Target, fructose-1,6-bisphosphatase from Pseudomonadota: MRFHAQVHDENNKAVFECHVIADNSGLAREKIKKYLREHNREQEAKMLISLVEYREDIETKLLVIE

Starting antibody Fv, with VH and VL each numbered sequentially: VH: QVQLQESGPGLVKPSETLSLTCTVSGGSINSDKYAWGWIRQPPGKGLEWIGSIYYSGTTNYNPSLKSRVTISVDTSKNQFSLKMNSMTAADTAVYYCARGPISYDYDYGLYFVTPLAYWGQGTLVTVSS VL: QSALTQPPSVSGAPGQRVAISCTGSSANIGAVNFIHWYQQLPRTAPKLLIYGNKGRLSGVPDRFSGSQSGTSASLVITGLQPEDEADYFCQSFDIRSGVWVFGTGTKVTVL

Co-folded model of the target and the binder:
């Protein structure tokens, strides 16, 4: 499944945006958190993650976490 | 590749019913991946969402218009339609049909029909006394 | 029902940066995080430009980007080109009224 994800700080600022390939929304959230921790963005890994799932793959130039 | 085309009368008398049809080509309206919408734009003004329909016949309407709007789908003709009762001069606008992906928002537990990636050319409807 | 507020017009010279604001409320932009932007050339239908701030379809140049903070969103055009002269509309969902809302529209003029 393909998810469009945004990470928001306490001011509702979108600080990270990507697509994620995962079998469900729980795994999608964990993949995003892992990516952020591995890239020294640990504070963002603790922030609010918003997810939208599309029923069809949408072409994107965003980072795709697989 | 998918194309949408509005058709219907360009002139409607006050208090009468507007009837518009959107014909879909280059793709099937009978799909569980897309939803179909009607949007209008008064001349020189902004866009207003009228409503949307799923291929199953499930509808969502703008609450301010809901009492006088009906959207329907005819999968055998690859068409969906708008009926709007009790037309007034304030309803003079360009009317667009559009398609968006069915999406699920995990924050609200709601299905959405945006972004609207494909639009018809639009048809001007004038309500004249 | 409320429209999202945009400036009526902005302008810039070719190659410059312009920004278009889109101001909403806690019931729309402040609640719904995936804001969309449409470009409308004169006497044509709107065209999807940006979805969810930075989502772009094929054929949309990288000089277009979106952002949001608080109850507002912004579309930025860098390296402004003459063909960017158009009307631009933002879109959100208002969870209080259950309405898909568009912005009031901004005319971009290239000087």
């Amino acid at each position: 499944m393909r998810f469009h994800a945004q990470v928001h700080d306490e001011n509702n600022k979108a600080v990270f945006e990507c697509h994620v390939i995962a079998d469900n929304s729980g795994l999608a959230r964990e993949k995003i958190k892992k990516y952020l921790r591995e890239h020294n963005r640990e504070q963002e890994a603790k922030m609010l993650i918003s997810l939208v799932e599309y029923r069809e793959d949408i072409e994107t130039k965003l980072l795709v976490i697989e | 590749q998918v194309q949408l085309q509005e058709s219907g009368p360009g002139l409607v008398k006050p208090s009468e019913t507007l009837s518009l049809t959107c014909t879909v080509s280059g793709g099937s309206i009978n799909s569980d991946k897309y939803a179909w919408g009607w949007i209008r734009q008064p001349p020189g003004k902004g866009l207003e969402w009228i409503g949307s329909i799923y291929y199953s016949g499930t509808t969502n309407y703008n609450p301010s218009l809901k009492s006088r709007v009906t959207i329907s789908v005819d999968t055998s003709k690859n068409q969906f339609s708008l009926k709007m009762n009790s037309m007034t001069a304030a309803d003079t606008a360009v009317y667009y049909c559009a398609r968006g992906p069915i999406s699920y928002d995990y924050d609200y537990g709601l299905y959405f029909v945006t972004p609207l990636a494909y639009w018809g050319q639009g048809t001007l409807v004038t309500v004249s006394s | 029902q409320s429209a999202l507020t945009q400036p009526p017009s902005v302008s810039g010279a070719p190659g410059q940066r312009v920004a278009i604001s889109c101001t909403g409320s806690s019931a729309n932009i402040g609640a719904v995080n995936f804001i969309h932007w449409y470009q409308q050339l004169p006497r044509t239908a709107p065209k999807l430009l940006i979805y969810g701030n930075k989502g772009r379809l094929s054929g949309v140049p990288d000089r277009f980007s979106g952002s949001q903070s608080g109850t507002s969103a912004s579309l930025v055009i860098t390296g402004l080109q003459p063909e960017d002269e158009a009307d631009y509309f933002c879109q959100s969902f208002d969870i209080r009224s259950g309405v898909w809302v568009f912005g009031t529209g901004t005319k971009v003029t290239v000087l």

All structures and binding outcomes here are predictions, with no experimental measurements behind them.

## Round 1

The binder with VH Tyr54Asp/VL Asn33Ala/Phe34Tyr/Gly55Ser was predicted to be a far weaker hit than the starting design, which remained the template. VL Asn33 had hydrogen-bonded to target Ser50, and VL Phe34 had rested on target strand residues His4 to Gln6 and Ser50 to Val52. VL Gly55 had only grazed the target, and VH Tyr54 had no lasting contact. The variant could not be placed reliably, so the lost amide and the added hydroxyl in VL CDR-L1 were only possible causes.

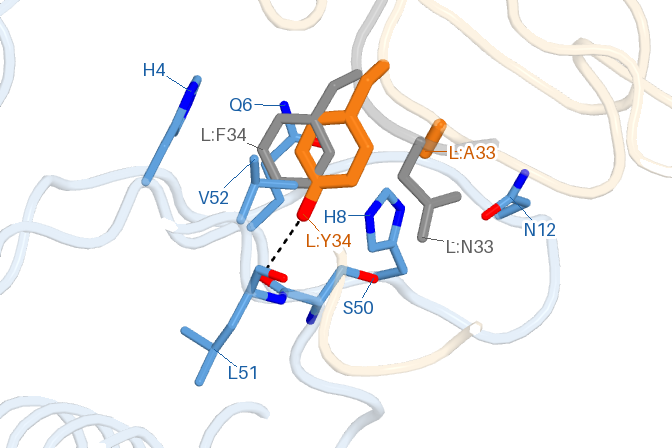
VL Asn33Ala/Phe34Tyr near target His4, Gln6, His8, Ser50 and Val52, with old side chains gray, new ones orange and target residues blue. The close-ups each come from a single predicted structure, whose polar contacts are dashed; only those that persist from model to model count as bonds in the text.

## Round 2

The modelled interaction between the target and the VH Tyr106Pro/VL Asn33Gln variant suffered relative to the template. In CDR-H3, VH Tyr106 had lain against target Phe3, Ser25, Leu51 and Glu53, hydrogen-bonding to Glu53 and pairing backbones with Leu51. Proline lacks both the aromatic ring and a backbone NH, while glutamine at VL 33 may have overreached target Ser50. No dependable pose emerged to check either idea.

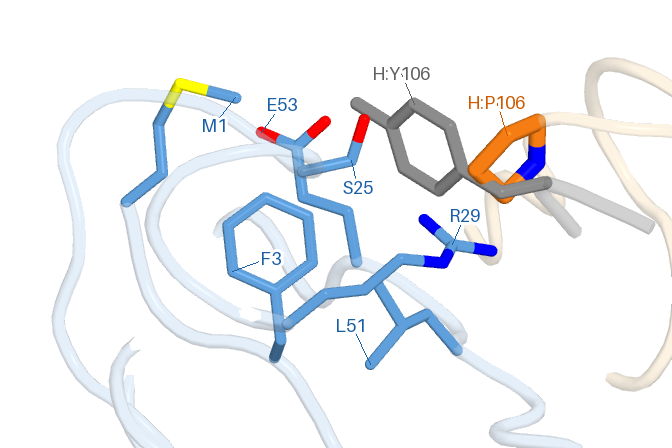
VH Tyr106Pro beside target Phe3, Ser25, Leu51 and Glu53.

## Round 3

For VH Tyr54Trp/Tyr106Leu/Asp107Trp/Tyr111Glu, the predicted change in binding was a decrease. Leucine could not supply the hydroxyl or flat ring of VH Tyr106, a plausible cost. VH Asp107 had touched target Ser50, VH Tyr111 had skimmed target Arg55, and VH Tyr54 had no stable partner. The new arrangement was uncertain, and no edit could be singled out.

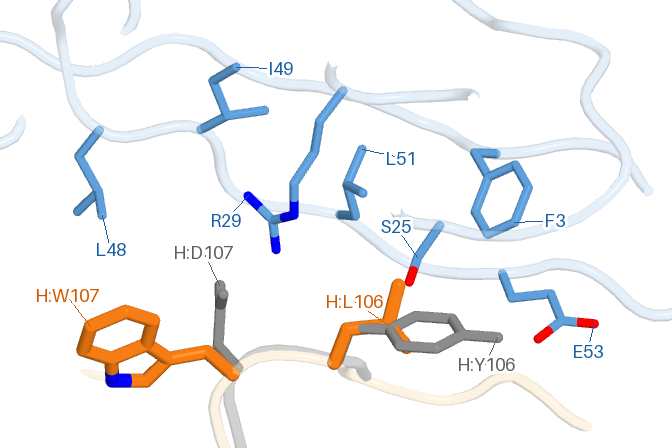
VH Tyr106Leu/Asp107Trp with target Phe3, Ser25, Arg29, Leu48, Leu51 and Glu53.

## Round 4

With VH Thr114Ile/VL Phe34Tyr/Gly55Ile/Leu57Ile in place, the binder was expected to bind much worse than the template. Only VL Phe34 had been closely engaged. VH Thr114 had brushed target Tyr54, while VL Gly55 and Leu57 bordered the target loop spanning Ile58 to Leu62. A branched residue replacing glycine might have distorted CDR-L2, or the hydroxyl at VL 34 might have fitted poorly, but the variant had no clear binding mode.

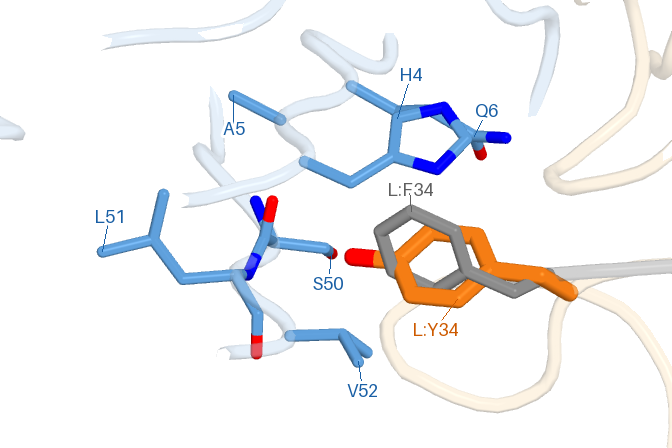
VL Phe34Tyr laid onto the template's pose, near target His4, Gln6, Ser50 and Val52.

## Round 5

If tested, VH Tyr106Pro/VL Phe93Pro was expected to come out far behind the template. Proline again removed the ring that had met target Phe3 and Leu51, and the complex was poorly defined. VL Phe93 had made no persistent contact, so any harm from its replacement was probably indirect, perhaps through the shape of CDR-L3.

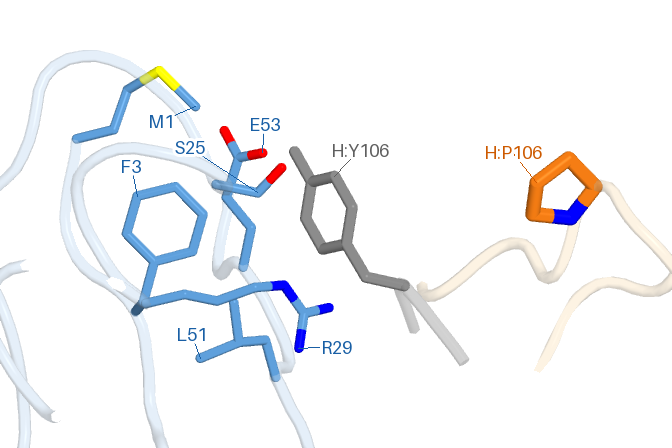
VH Tyr106Pro overlaid on the template's pose, with target Phe3, Ser25, Leu51 and Glu53.

## Round 6

The prediction for VL Gly55Asp/Ser58Val placed it far below the template. VL Gly55 had sat at the fringe of target Glu17, Thr60 and Leu62, and the backbone of VL Ser58 had hydrogen-bonded to target Glu59. Aspartate may have crowded this spot or repelled target Glu17, and valine may have shifted the neighboring backbone. Without a trustworthy pose, both remained guesses.

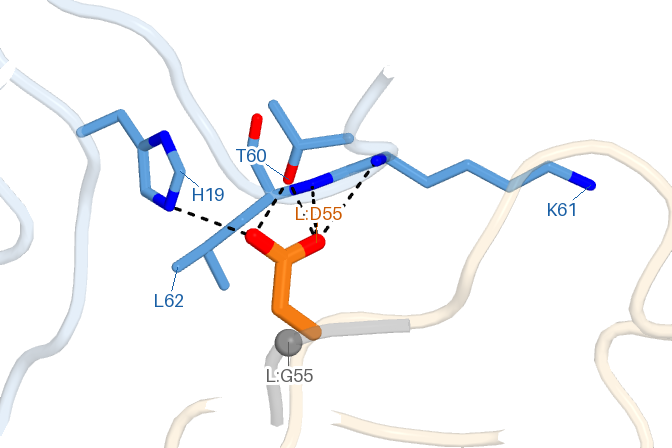
VL Gly55Asp near target His19, Thr60, Lys61 and Leu62.

## Round 7

The binder with VH Tyr34Asp/Tyr106Trp was a weaker predicted hit than the template. VH Tyr34 had leaned on target Glu56 and hydrogen-bonded to it, so aspartate risked bringing like charges together. Tryptophan kept VH 106 aromatic, but was bulkier and lacked a hydroxyl to offer target Glu53. The variant's placement was too doubtful to separate these effects.

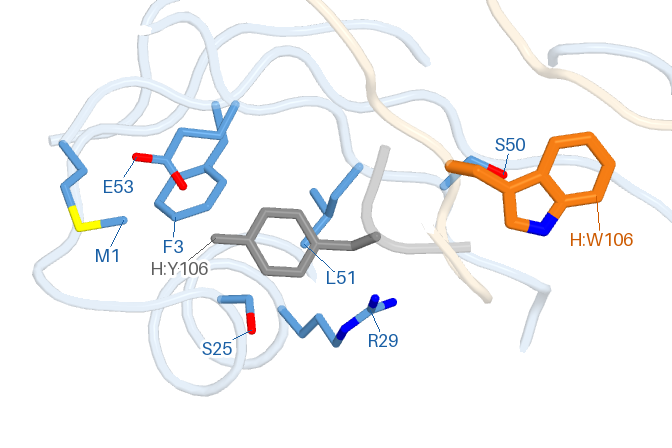
VH Tyr106Trp superimposed on the template's pose, beside target Phe3, Ser25, Leu51 and Glu53.

## Round 8

The computed interaction between the target and the VH Asp107Phe/VL Arg56Ser variant benefited greatly. VL Arg56 had held a positive charge close to target Lys61, whereas serine formed a backbone-to-backbone hydrogen bond with that lysine. VH 107 moved from target Ser50 to Leu48, a suitably nonpolar partner for phenylalanine.

Nearby, VL Val32 gained contact with target His8 and Leu48, while VL Asn33 lost its contact with target His8 and its hydrogen bonds to Gln6 and Ser50. Relieved repulsion and new hydrophobic contact could each have contributed. Both edits entered the template.

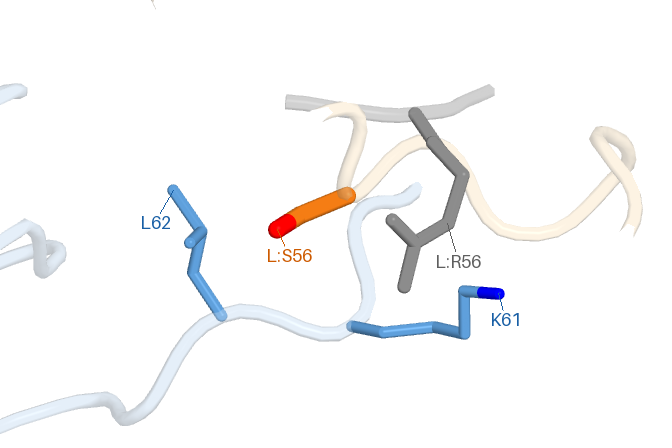
VL Arg56Ser beside target Lys61 and Leu62.

## Round 9

For VH Phe107Asp/VL Phe34Tyr, the computed change in binding was a large decrease from the new template. The restored aspartate formed a salt bridge with target Arg29, touched Ser50 and hydrogen-bonded to the Leu51 backbone, but both VH 107 and VL Val32 let go of target Leu48. Tyrosine at VL 34 kept target His4, Gln6 and Val52 while losing Ala5 and Ser50. The added polar contacts apparently could not repay the lost packing, although the cost of each edit was unknown.

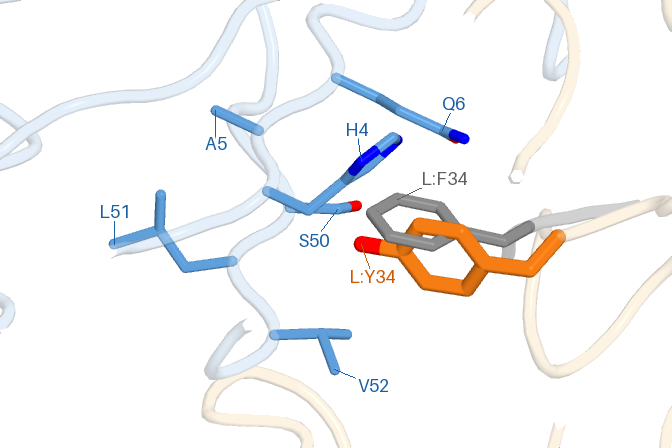
VL Phe34Tyr with target His4, Ala5, Gln6, Ser50 and Val52.

## Round 10

With VH Ser103Lys/VL Leu57Tyr in place, the binder was predicted to hold the target far less well. VH Ser103 had lightly touched target Val52 and Glu53, and VL Leu57 had skirted target Ile58 to Lys61. These faint contacts did not explain the loss, and no convincing pose was found. There may have been too little room for larger side chains.

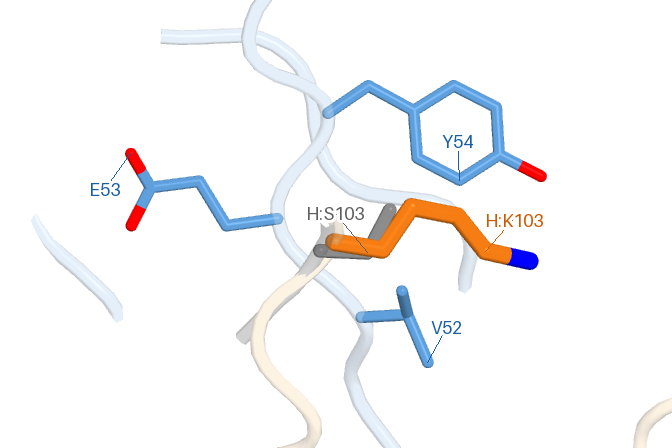
VH Ser103Lys near target Val52, Glu53 and Tyr54.

## Round 11

In a test, VH Pro115Ser/VL Lys54Arg would be expected to finish ahead of the template. VH Pro115 had scarcely reached target Glu56, whereas serine hydrogen-bonded to it. Arginine at VL 54 kept the backbone bond to target Glu17, settled against that residue and added a hydrogen bond to the backbone of target Ala14. Both replacements seemed to offer better-placed donors to the target's oxygens.

Elsewhere, VL Leu57 met target Ile58 and VL Gln68 bonded to target His8 and Asn12, while bonds from VH Asp32 to target Arg55 and VL Ile29 to target Asn12 disappeared. Both edits were carried forward.

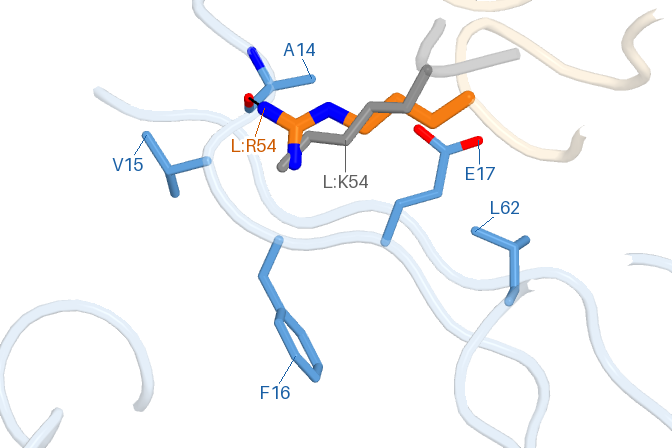
VL Lys54Arg alongside target Ala14, Val15, Phe16 and Glu17.

## Round 12

Modelling VL Gly30Leu/Gly98Arg against the target placed it about level with the template. Neither position made a sustained contact before or after, consistent with the added side chains lying clear of the interface. The template was left unchanged.

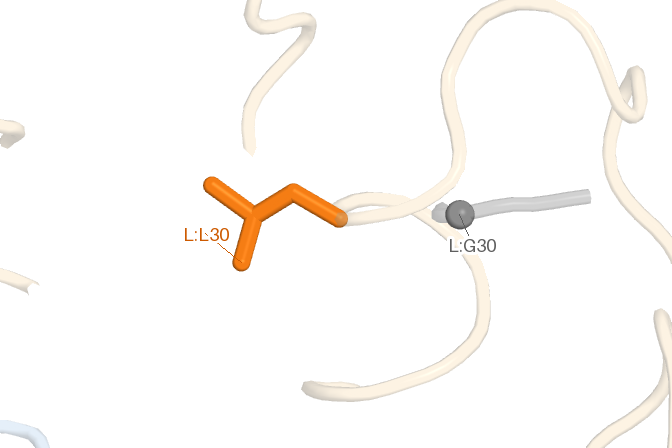
VL Gly30Leu, with no target residue close enough to be drawn.

## Round 13

The binder with VH Asn30Ser/Gly109Asp/VL Phe34Leu/Gly98Arg was predicted to be a stronger hit than the template. Only VL 34 touched the target consistently, and leucine kept target His4 and Val52 while giving up Gln6. The backbone of VL Gly30 gained a hydrogen bond to target Asn12 and VL Val32 gained contact with target Leu48, while VL Gln68 lost its bond to target His8. A smaller nonpolar residue may have let CDR-L1 settle better, though the other edits could have acted indirectly. All four joined the template.

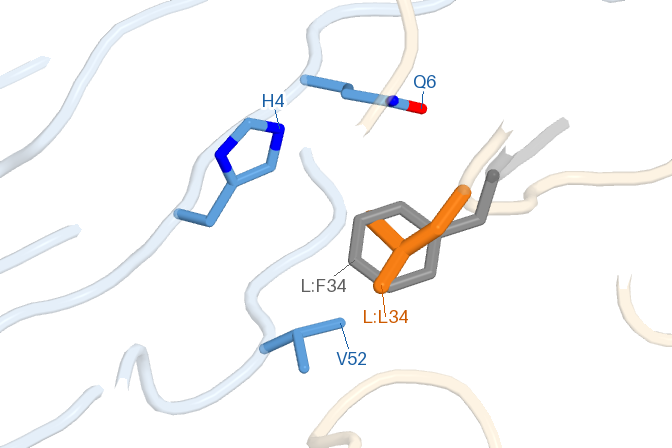
VL Phe34Leu with target His4, Gln6 and Val52.

## Round 14

The predicted interaction between the target and the VL Arg54Asn/Ser56Arg variant suffered badly. VL Arg54 had engaged target Ala14 and Glu17, a span probably too long for asparagine. VL Ser56 had paired backbones with target Lys61, and arginine presumably revived the earlier repulsion there. The variant gave no reliable geometry to confirm either reading.

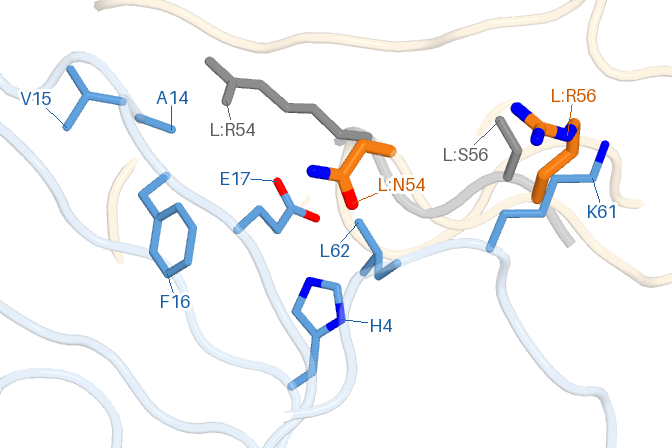
VL Arg54Asn/Ser56Arg laid onto the template's pose, near target Ala14, Glu17, Lys61 and Leu62.

## Round 15

For VL Gly52Ser/Gly55Trp, the modelled change in binding was a steep decrease. The backbone of VL Gly52 had hydrogen-bonded to target Gln6, and VL Gly55 had lain just within reach of target Glu17, Thr60 and Leu62. The new contacts could not be established. Glycine may have allowed a close approach or a backbone turn that side chains obstructed.

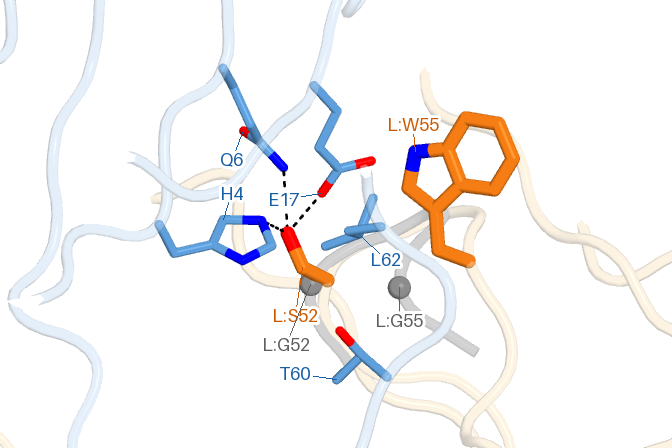
VL Gly52Ser/Gly55Trp with target His4, Gln6, Glu17, Thr60 and Leu62.

## Round 16

With VH Lys33Gln/VL Tyr51Asn/Arg54Tyr/Ser58His in place, the binder was expected to bind far worse than the template. The framework residue VL Tyr51 had rested against target His4, Tyr54 and Glu56, VL Arg54 had bonded to target Ala14 and Glu17, and VL Ser58 had paired backbones with target Glu59. VH Lys33 had only brushed target Arg55. Disturbing three engaged VL positions together was the likely cause, though the variant's pose was unresolved.

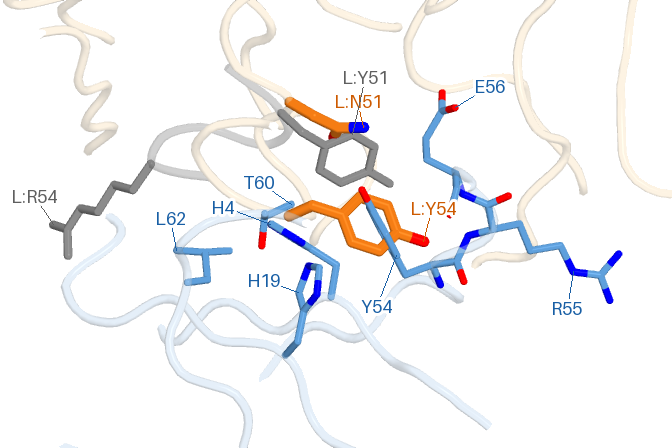
VL Tyr51Asn/Arg54Tyr overlaid on the template's pose, with target His4, His19, Tyr54, Glu56 and Leu62.

## Final design

The best design came from round 13 and was predicted to bind far better than the start, with a confidently modelled interface. It carried VH Asn30Ser/Asp107Phe/Gly109Asp/Pro115Ser and VL Phe34Leu/Lys54Arg/Arg56Ser/Gly98Arg.

Final sequence: VH: QVQLQESGPGLVKPSETLSLTCTVSGGSISSDKYAWGWIRQPPGKGLEWIGSIYYSGTTNYNPSLKSRVTISVDTSKNQFSLKMNSMTAADTAVYYCARGPISYDYFYDLYFVTSLAYWGQGTLVTVSS VL: QSALTQPPSVSGAPGQRVAISCTGSSANIGAVNLIHWYQQLPRTAPKLLIYGNRGSLSGVPDRFSGSQSGTSASLVITGLQPEDEADYFCQSFDIRSRVWVFGTGTKVTVL

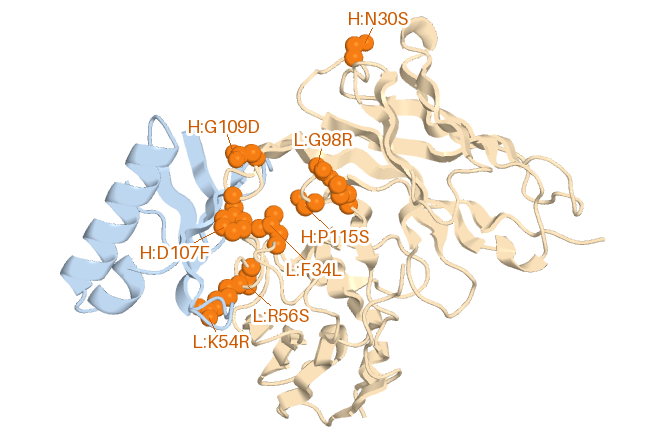
The whole final complex, with the target pale blue, the binder pale orange and side chains that differ from the start as orange spheres.

## What the target wants

Because edits always came in groups, preferences at single positions were inferences. Along the target strand from Leu48 to Glu53, the predictions favored a CDR-H3 combining backbone pairing with aromatic packing. VH Tyr104 and Tyr106 bonded to the backbones of target Glu53 and Leu51, with VH Tyr106 also against target Phe3 and Ser25, and VH Phe107 against target Leu48. Modest nonpolar side chains completed this patch, VL Val32 on target His8 and Leu48, and VL Leu34 on target His4 and Val52.

At the target's acidic residues, the predictions favored donors and positive charges: VL Arg54 at target Glu17, VH Ser115 at target Glu56, and the unedited VH Arg99 and Tyr118 at target Asp57. Near target Lys61 they favored a small neutral residue at VL 56, with VL Asp62 supplying a salt bridge. They also favored keeping the ring of VL Tyr51, along with VL Gly52, Gly55, Leu57 and Ser58.

The changes to avoid, each seen only in variants with weaker predicted binding, were replacing VH Tyr106, putting tyrosine at VL 34, adding a side chain at VL 55, and returning arginine to VL 56 beside target Lys61.